The target was UPF0434 protein C7450_105185 from Pseudomonadota, and the sequence used may represent one domain of it.

Target sequence: MTNEPTSPANPASDEPSVAEGTRVDPKLLEILVCPLTKANLEYDAARQELISRPAKLAYPIRDGIPIMLPEEARSIE

Its binding site centered on a strand carrying E42, Y43 and D44, which ran into a loop of A45, A46 and R47 before the next strand began at Q48. Around these lay the helical residues P26, E30 and R53, the strand residues I51 and I61, and the charged loop residues R23, R62, D63 and R74.

The binder was an antibody Fv. Its residues are marked HC (heavy chain) or LC (light chain) and numbered sequentially along each chain, without an antibody numbering scheme.

Starting sequences: VH: QVQLVQSGAEVKKPGASVKVSCKAFGYTFTDSTIHWVRQAPGQGLEWVGWIAAEDGYSRYAQKFQGRVTMTRDTSISTAYMELSRLRSDDTAVYYCARYLRSSSGEEDWYWGQGTMVTVSS VL: DIQMTQSPSSVSASVGDRVTIACQASQSVSNYLNWYQQRPGKAPQLLIYKASNLYSGVPSRFSGSGSGTDFTLTINSLQPEDFATYYCQQLFDPPFTFGGGTKLEIK

Predicted complex (target, then binder):
Amino acid sequence: MTNEPTSPANPASDEPSVAEGTRVDPKLLEILVCPLTKANLEYDAARQELISRPAKLAYPIRDGIPIMLPEEARSIE
Amino acid sequence: QVQLVQSGAEVKKPGASVKVSCKAFGYTFTDSTIHWVRQAPGQGLEWVGWIAAEDGYSRYAQKFQGRVTMTRDTSISTAYMELSRLRSDDTAVYYCARYLRSSSGEEDWYWGQGTMVTVSS
Amino acid sequence: DIQMTQSPSSVSASVGDRVTIACQASQSVSNYLNWYQQRPGKAPQLLIYKASNLYSGVPSRFSGSGSGTDFTLTINSLQPEDFATYYCQQLFDPPFTFGGGTKLEIK
Repeated sequence: MTNEPTSPANPASDEPSVAEGTRVDPKLLEILVCPLTKANLEYDAARQELISRPAKLAYPIRDGIPIMLPEEARSIE
Repeated sequence: QVQLVQSGAEVKKPGASVKVSCKAFGYTFTDSTIHWVRQAPGQGLEWVGWIAAEDGYSRYAQKFQGRVTMTRDTSISTAYMELSRLRSDDTAVYYCARYLRSSSGEEDWYWGQGTMVTVSS
Repeated sequence: DIQMTQSPSSVSASVGDRVTIACQASQSVSNYLNWYQQRPGKAPQLLIYKASNLYSGVPSRFSGSGSGTDFTLTINSLQPEDFATYYCQQLFDPPFTFGGGTKLEIK
């Protein structure tokens, strides 16, 4: 994931394909679970993260796409 | 105590650039996101973009794409917004606003004092 | 982009009145909606986060309700310091857009 600014216009659809404006699909938020714990995730919209409290990880959302890889997640404590 | 201290007022000519700074005190800067919001005289609030302090990932509103760059320097807990090719309708107060989320999910938004940028010929 | 529509654009009220301000999103933002107060010449200040949660230090006469697309800020027993402009902001999907504001004036 680069640190470059991105256009709000998104050429891809939402999840599994990204829709206009890089919005996270609400249906995707309902079914996503932490890949490590299988627990529900907490959506932090203003940071664009999906938080797994049991795993103490915050998975980034980039261009409306959740990056559900523990190695890409921010440690939280 | 939390503070966000922004750089002083700027007067610029059309076509120039401005870089506004926002220095954070009293909290762990890298835990936050910094959002930039502007307000033209007598007008409402307009979201410009945000930057994640930890890794520098940023997103901008489409109308600023290509003219705005948001950066930060974690060593001095400072976020920056640079707006180029200024026009008279960029005249506004520019605010930085810091977002934190507690472990219980509480949101905490703290706003800087604002920086007046005046673009006039 | 998610459009936020506030109504009314202004309201005149007296001290002691109950005032309600509406905010409508062009698509669902779940409960990711904040309310801010801005006094003249000052930065905005958070009142309500996640639609209905009162921010620390904000008087209990302020309350928020709603989810999805329709949200309301209510001020019970209006006080002199409440004469200000109020903004909603959706925080569901960037760009994190604001409503146009509601100016609350003394009658």

In the starting complex, HC H35, HC Y99, HC W109 and LC F96 gathered around target A46, while all three HC loops met target R47. Salt bridges flanked this center, and the LC lay against target Y43 and P26. All structures and effects on binding described here came from a structure prediction model, and none from a laboratory experiment. Each trial edited the best design up to that point, called the parent sequence, and was compared with it.

The first trial made the edit HC D55H in CDR-H2, and predicted binding was much weaker. The aspartate had formed a salt bridge with target R62. With histidine there, the model could not place the antibody with confidence. Histidine is larger and carries no negative charge, so the loss of the ion pair was a plausible cause.

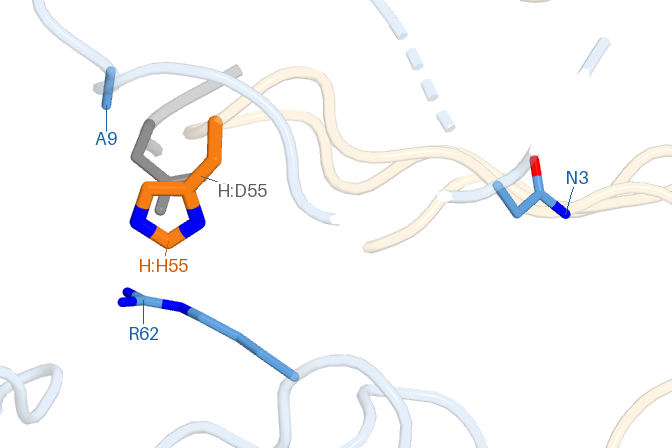
HC D55H is shown with the old side chain in gray, the new one in orange, and target N3, A9 and R62 in blue. These views use one predicted model apiece and draw its polar contacts as dashes; the text follows the consensus of the predictions, so the two can differ.

The second trial, HC T33A in CDR-H1, ranked higher. Threonine had donated a hydrogen bond to the backbone of target A46 and rested against target R47, and alanine kept only the contact with R47. The antibody shifted, gaining a backbone hydrogen bond from HC T30 to target R47 and a salt bridge from HC D31 to target R74. HC R101 no longer sat near the like charge of target R53, although some packing against target E42 and Y43 was lost. A smaller side chain may have let the loop settle better around the target's arginine. The edit entered the parent sequence.

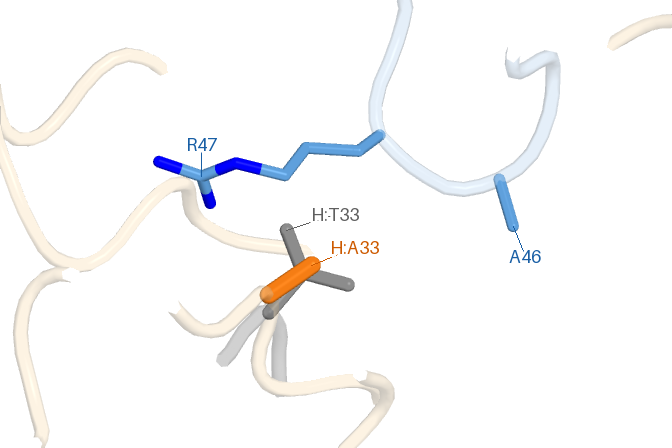
HC T33A is shown with target A46 and R47.

With HC S103Y in CDR-H3, the third trial, computed binding went down. Serine had only grazed target R53 and E77. The tyrosine residue made a backbone hydrogen bond to target R53, but neighboring HC S102 lost its own. HC R101 regained its packing against target E42 while again approaching target R53. One hydrogen bond had thus been traded for another, and the renewed proximity of two positive charges may have tipped the balance.

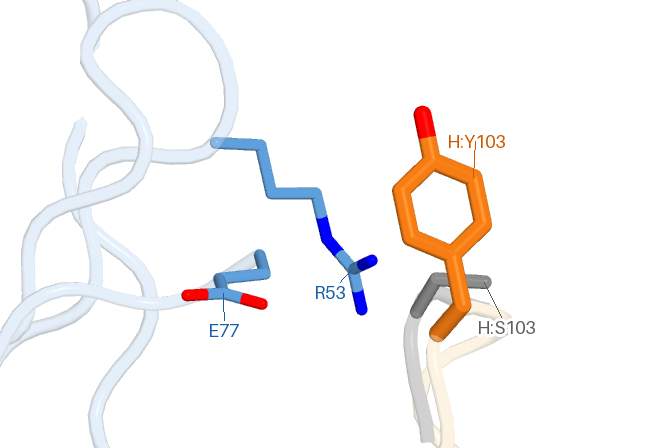
HC S103Y is shown with target R53 and E77.

The fourth trial introduced HC Y57N in CDR-H2 and ranked lower. Tyrosine had lain against target R62 and hydrogen-bonded to both the backbone and side chain of target D63. Asparagine made only a glancing contact with target R47, and the antibody adopted a different pose. A short amide can form hydrogen bonds, but it probably lacked the reach and flat surface that let tyrosine engage two residues at once.

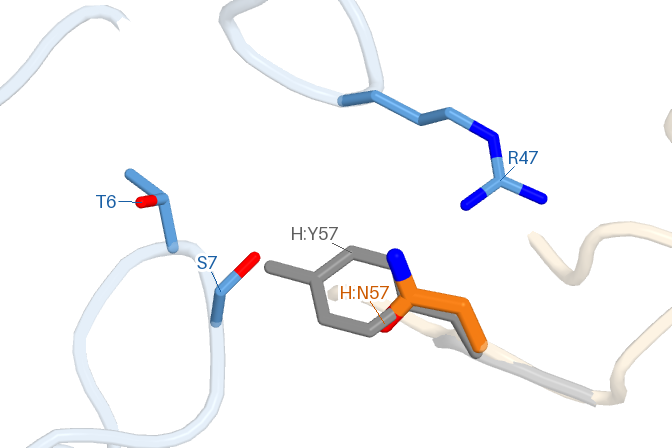
HC Y57N is shown with target T6, S7 and R47, with the old binder superimposed on the new pose.

The fifth trial combined HC R59Q/LC F92I, in CDR-H2 and CDR-L3, and was computed to be favorable. HC R59 had formed a salt bridge with target D63, whereas glutamine only brushed target T22 and Q48. LC F92 had rested on target P26, and its replacement made a backbone hydrogen bond to target Y43. As the pose shifted, the recently gained bonds of HC T30 and HC D31 disappeared, and HC R101 came near target R53. These contacts did not readily explain the improvement, and the trial could not separate the two edits. Both were carried forward.

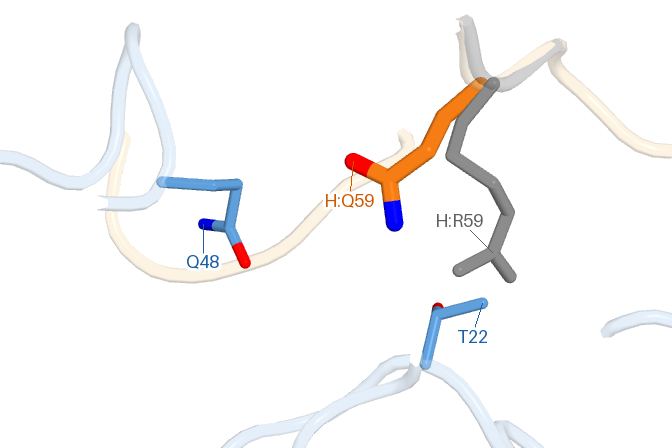
HC R59Q is shown with target T22 and Q48, with the old binder superimposed on the new pose.

In the sixth trial, HC Y99K in CDR-H3 left the antibody far less likely to bind, by the model. Tyrosine had hydrogen-bonded to target D44 while fitting against target D44, A46 and R47. The lysine variant had no reliable docking arrangement. Although lysine could in principle pair with an aspartate, it offered no ring for packing and would have brought a positive charge close to target R47.

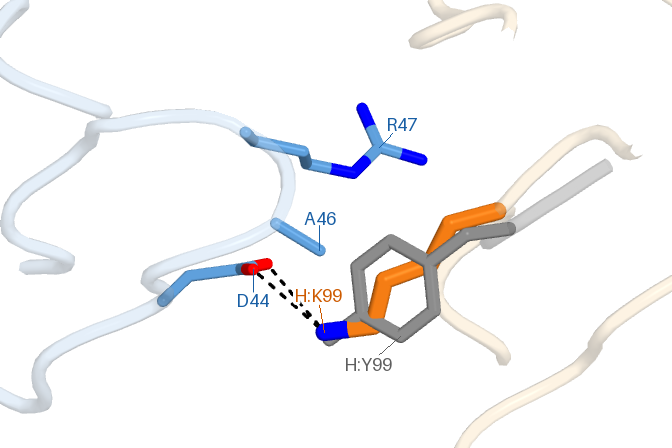
HC Y99K is shown with target D44, A46 and R47.

The seventh trial, LC Y32W in CDR-L1, sent computed binding sharply down. Tyrosine had packed against target Y43, but tryptophan only skimmed target Y43 and A45 in a shifted complex. Keeping an aromatic side chain was not enough, perhaps because the fused rings could not occupy the same position as the single ring.

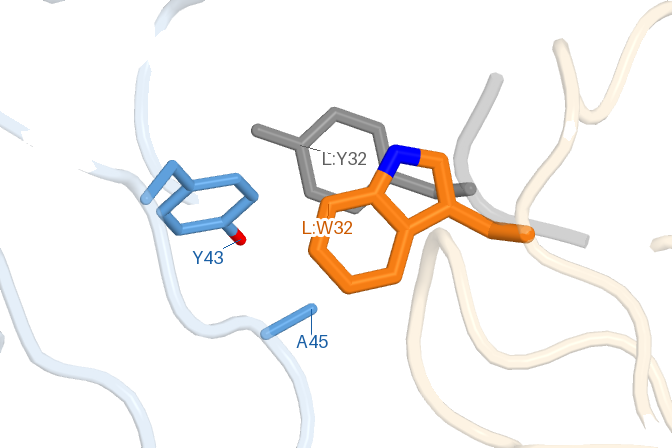
LC Y32W is shown with target Y43 and A45.

The eighth trial tested HC S103F, and predicted binding was essentially unchanged. Serine had made little contact beyond a light touch on target R53. Phenylalanine spread across target R53, K56, I76 and E77 and made a backbone hydrogen bond to the first of these. Further backbone bonds joined HC S104 to target R53 and LC P94 to target R23, but HC R101 lost its salt bridge to target D44. As with tyrosine at this position, the gains may have been offset elsewhere in the loop. The parent sequence kept its serine.

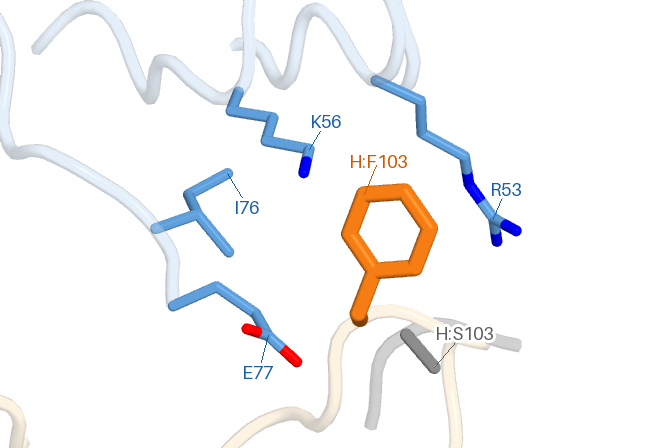
HC S103F is shown with target R53, K56, I76 and E77.

HC E54F/Y99D, the ninth trial, ranked far lower. In the parent sequence, HC E54 of CDR-H2 had only marginal contact with target R47 and R74, while HC Y99 held its place against target D44, A46 and R47. The model found no convincing complex for the variant. The edits removed an acid near two target arginines and replaced a central ring with an acid near target D44, and either could have been costly.

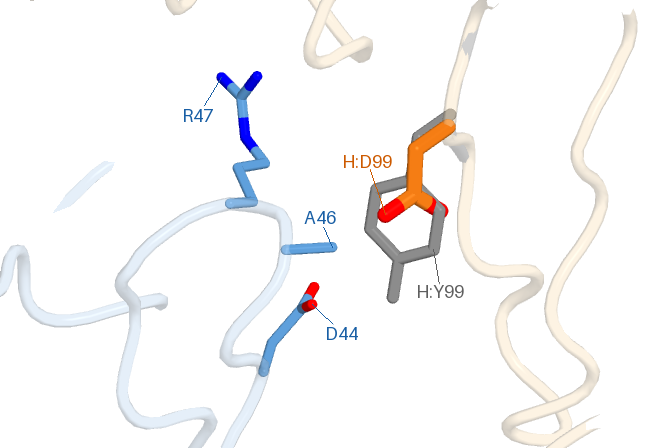
HC Y99D is shown with target D44, A46 and R47, with the variant superimposed on the earlier pose.

In the tenth trial, HC A52N in CDR-H2, predicted binding was stronger. Alanine had lightly touched target R47, and asparagine lightly touched both target R47 and R62. Elsewhere, LC P94 came to rest against target Q48, and LC D1 was no longer near the like charge of target E20. A neutral polar amide may have suited the space near two arginines, although no new bond at the edited position accounted for the gain. The edit joined the parent sequence.

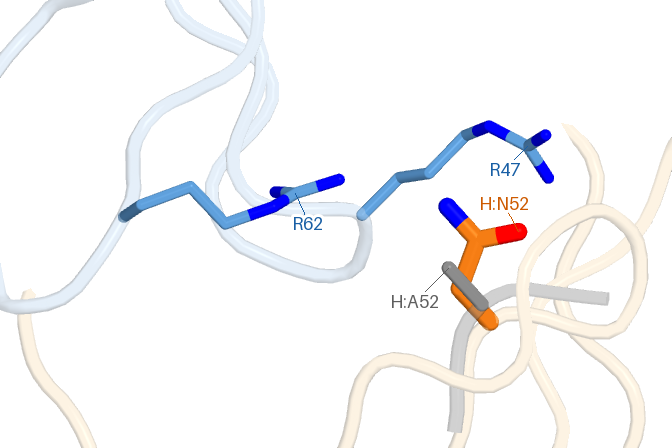
HC A52N is shown with target R47 and R62.

The eleventh trial, HC A33V, was computed to be strongly unfavorable. Valine lay against target R47 as alanine had, but the antibody moved. Target R47 lost a backbone hydrogen bond from HC S32 and a salt bridge that HC E54 made in this parent sequence, and target R53 lost its bond to HC S102. A new hydrogen bond from LC Y32 to the backbone of target Y43 did not compensate. Valine and threonine both branch at the beta carbon, and both fared worse than alanine, which suggested limited room here.

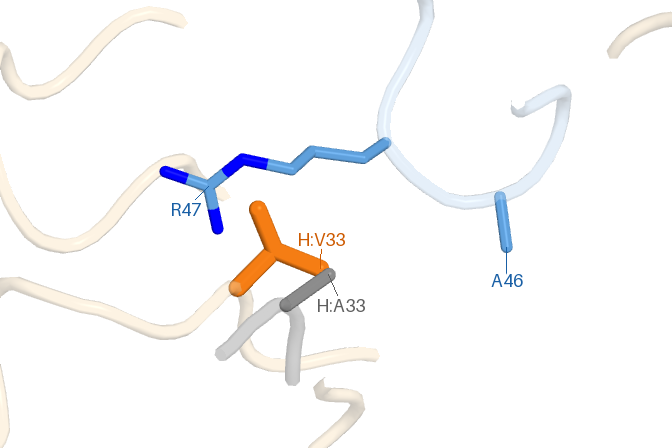
HC A33V is shown with target A46 and R47.

The twelfth trial restored an original residue with LC I92F, and the design ranked about level with the parent sequence. Both residues contacted target P26 and made a backbone hydrogen bond to target Y43, with phenylalanine also reaching target K27. Either hydrophobic side chain appeared acceptable. This hinted that HC R59Q had mattered more in the fifth trial, though HC A52N had since changed the background. Isoleucine was retained.

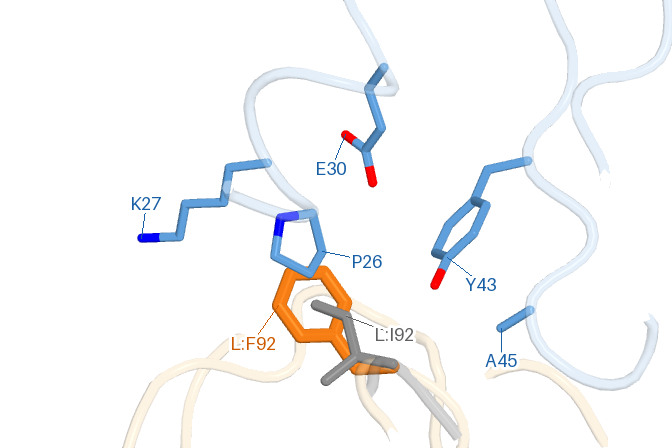
LC I92F is shown with target P26, K27, E30, Y43 and A45.

For HC N52K, the thirteenth trial, computed binding went down steeply. Asparagine had sat at the edge of target R47 and R62, and with lysine the model settled on no dependable pose. Alanine and asparagine had both been accommodated, so the likely difficulty was a long, positively charged side chain near two arginines.

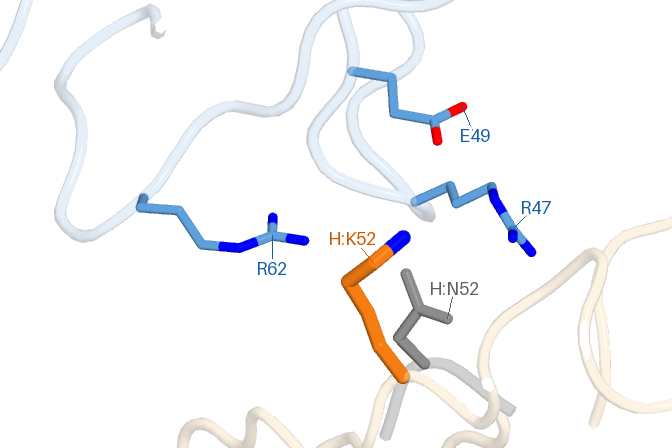
HC N52K is shown with target R47, E49 and R62, with the variant superimposed on the earlier pose.

The fourteenth trial, HC D55L, gave a design much less likely to bind, by the model. Leucine could not reproduce the aspartate's salt bridge to target R62, and the antibody's placement became uncertain. Histidine and leucine differ greatly in chemistry, so their similar outcomes pointed to the missing carboxylate.

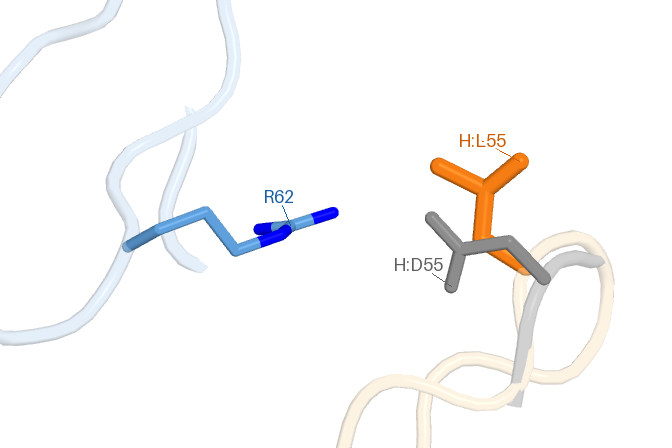
HC D55L is shown with target R62, with the variant superimposed on the earlier pose.

The fifteenth trial made LC Y32I, and predicted binding was far weaker. Where tyrosine had leaned on target Y43, isoleucine kept no consistent contact with the target. The pose shifted, undoing the salt bridge from HC E54 to target R47, the packing of HC R101 against target E42, and the backbone bond from LC I92 to target Y43. Together with the tryptophan result, this suggested that the shape of tyrosine, and possibly its hydroxyl, helped position both chains.

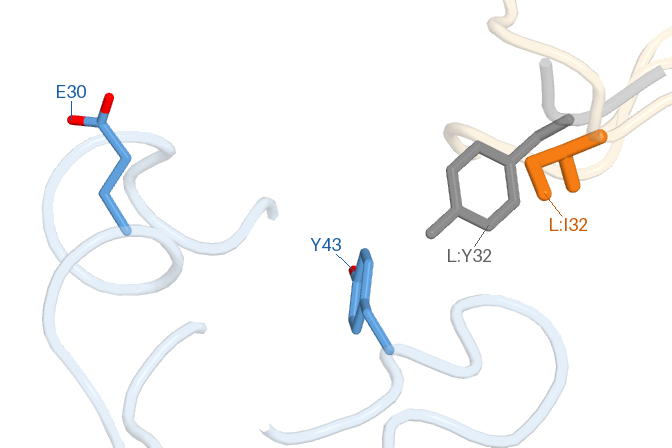
LC Y32I is shown with target E30 and Y43.

The sixteenth trial paired HC Y99W/LC F96I and was computed to be highly unfavorable. HC Y99 had engaged target D44, A46 and R47, while LC F96 in CDR-L3 had covered target A45 and A46. No well-defined complex emerged. Enlarging one ring and removing the other may have distorted the pocket around target A46, but the share of each edit was unknown.

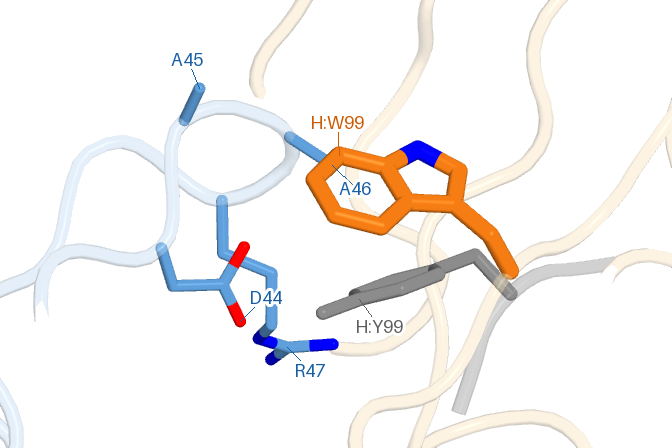
HC Y99W is shown with target D44, A45, A46 and R47.

In the seventeenth trial, HC R101V/S103R in CDR-H3 ranked much lower. HC R101 had lain along target E42 and D44 and formed salt bridges with both. Valine scarcely reached target D44, and the new arginine merely exchanged serine's faint contact with target R53 for one with target E77. The shifted complex also lost the bond from HC S102 to target R53 and the packing of LC P94 against target Q48. The loop's net charge was preserved, suggesting that the location of the charge mattered, though neither edit was tested alone.

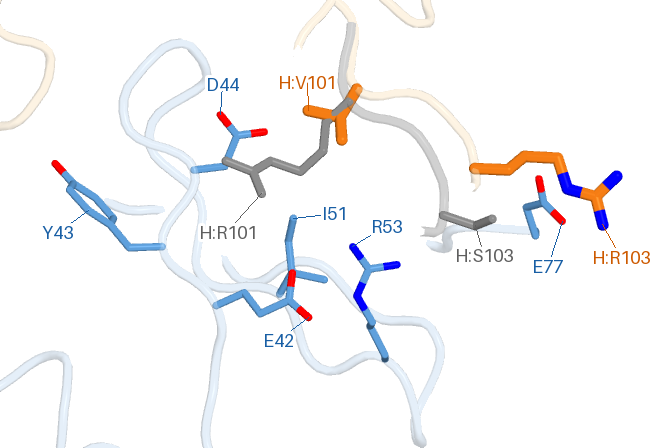
HC R101V/S103R is shown with target E42, D44, R53 and E77 among the residues drawn.

With HC Y99I/R101K, the eighteenth trial, predicted binding was much weaker. The tyrosine and arginine had both bonded to target D44 and between them contacted target E42, A46 and R47. The variant could not be docked with confidence. Isoleucine lacked the ring and hydroxyl, while lysine kept the charge without the broad guanidinium group that can span two acids. Either loss, or both, could have been responsible.

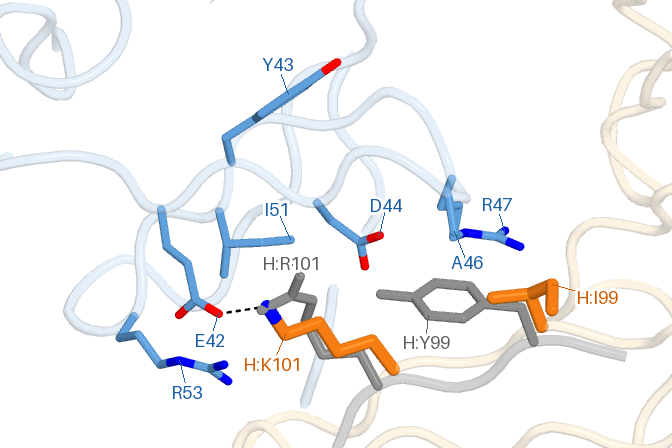
HC Y99I/R101K is shown with target E42, D44, A46 and R47 among the residues drawn.

The best design overall was the parent sequence established in the tenth trial, carrying HC T33A/A52N/R59Q and LC F92I. It ranked far higher than the starting design, and its interface was predicted with moderate confidence.

Final sequences: VH: QVQLVQSGAEVKKPGASVKVSCKAFGYTFTDSAIHWVRQAPGQGLEWVGWINAEDGYSQYAQKFQGRVTMTRDTSISTAYMELSRLRSDDTAVYYCARYLRSSSGEEDWYWGQGTMVTVSS VL: DIQMTQSPSSVSASVGDRVTIACQASQSVSNYLNWYQQRPGKAPQLLIYKASNLYSGVPSRFSGSGSGTDFTLTINSLQPEDFATYYCQQLIDPPFTFGGGTKLEIK

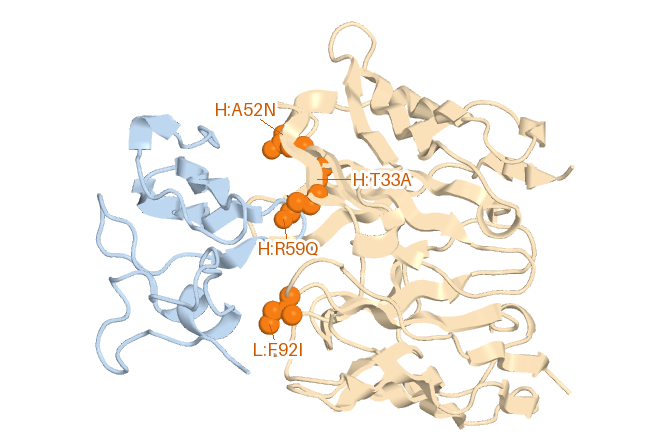
The whole final complex is shown with the target in pale blue, the binder in pale orange, and the side chains that differ from the start as orange spheres.

The predictions favored a binder that enclosed target A46 and R47 and met the surrounding charges with well-placed partners. HC H35, HC Y99, HC W109 and LC F96 supplied rings around target A46, with HC Y99 also hydrogen-bonding to target D44. Target R47 was held by the CDR-H1 backbone, HC W50 and HC E54. Beside it, the preferred residues were a small alanine at HC 33 and a neutral asparagine at HC 52. On the flanks, the model favored aspartate at HC 55 for target R62, tyrosine at HC 57 for target R62 and D63, and tyrosine at LC 32 for target Y43. Arginine at HC 101, facing target E42 and D44, and glutamine at HC 59 also appeared preferable, though both were judged from paired edits. LC 92 accepted either isoleucine or phenylalanine.

The predictions argued against beta-branched residues at HC 33, lysine at HC 52 or HC 99, removal of the HC 55 carboxylate, and replacement of the interface tyrosines, even with another aromatic residue. Aromatic bulk at HC 103 brought no computed benefit, so preserving the central fit and charge pairs appeared more useful than adding contacts at the rim.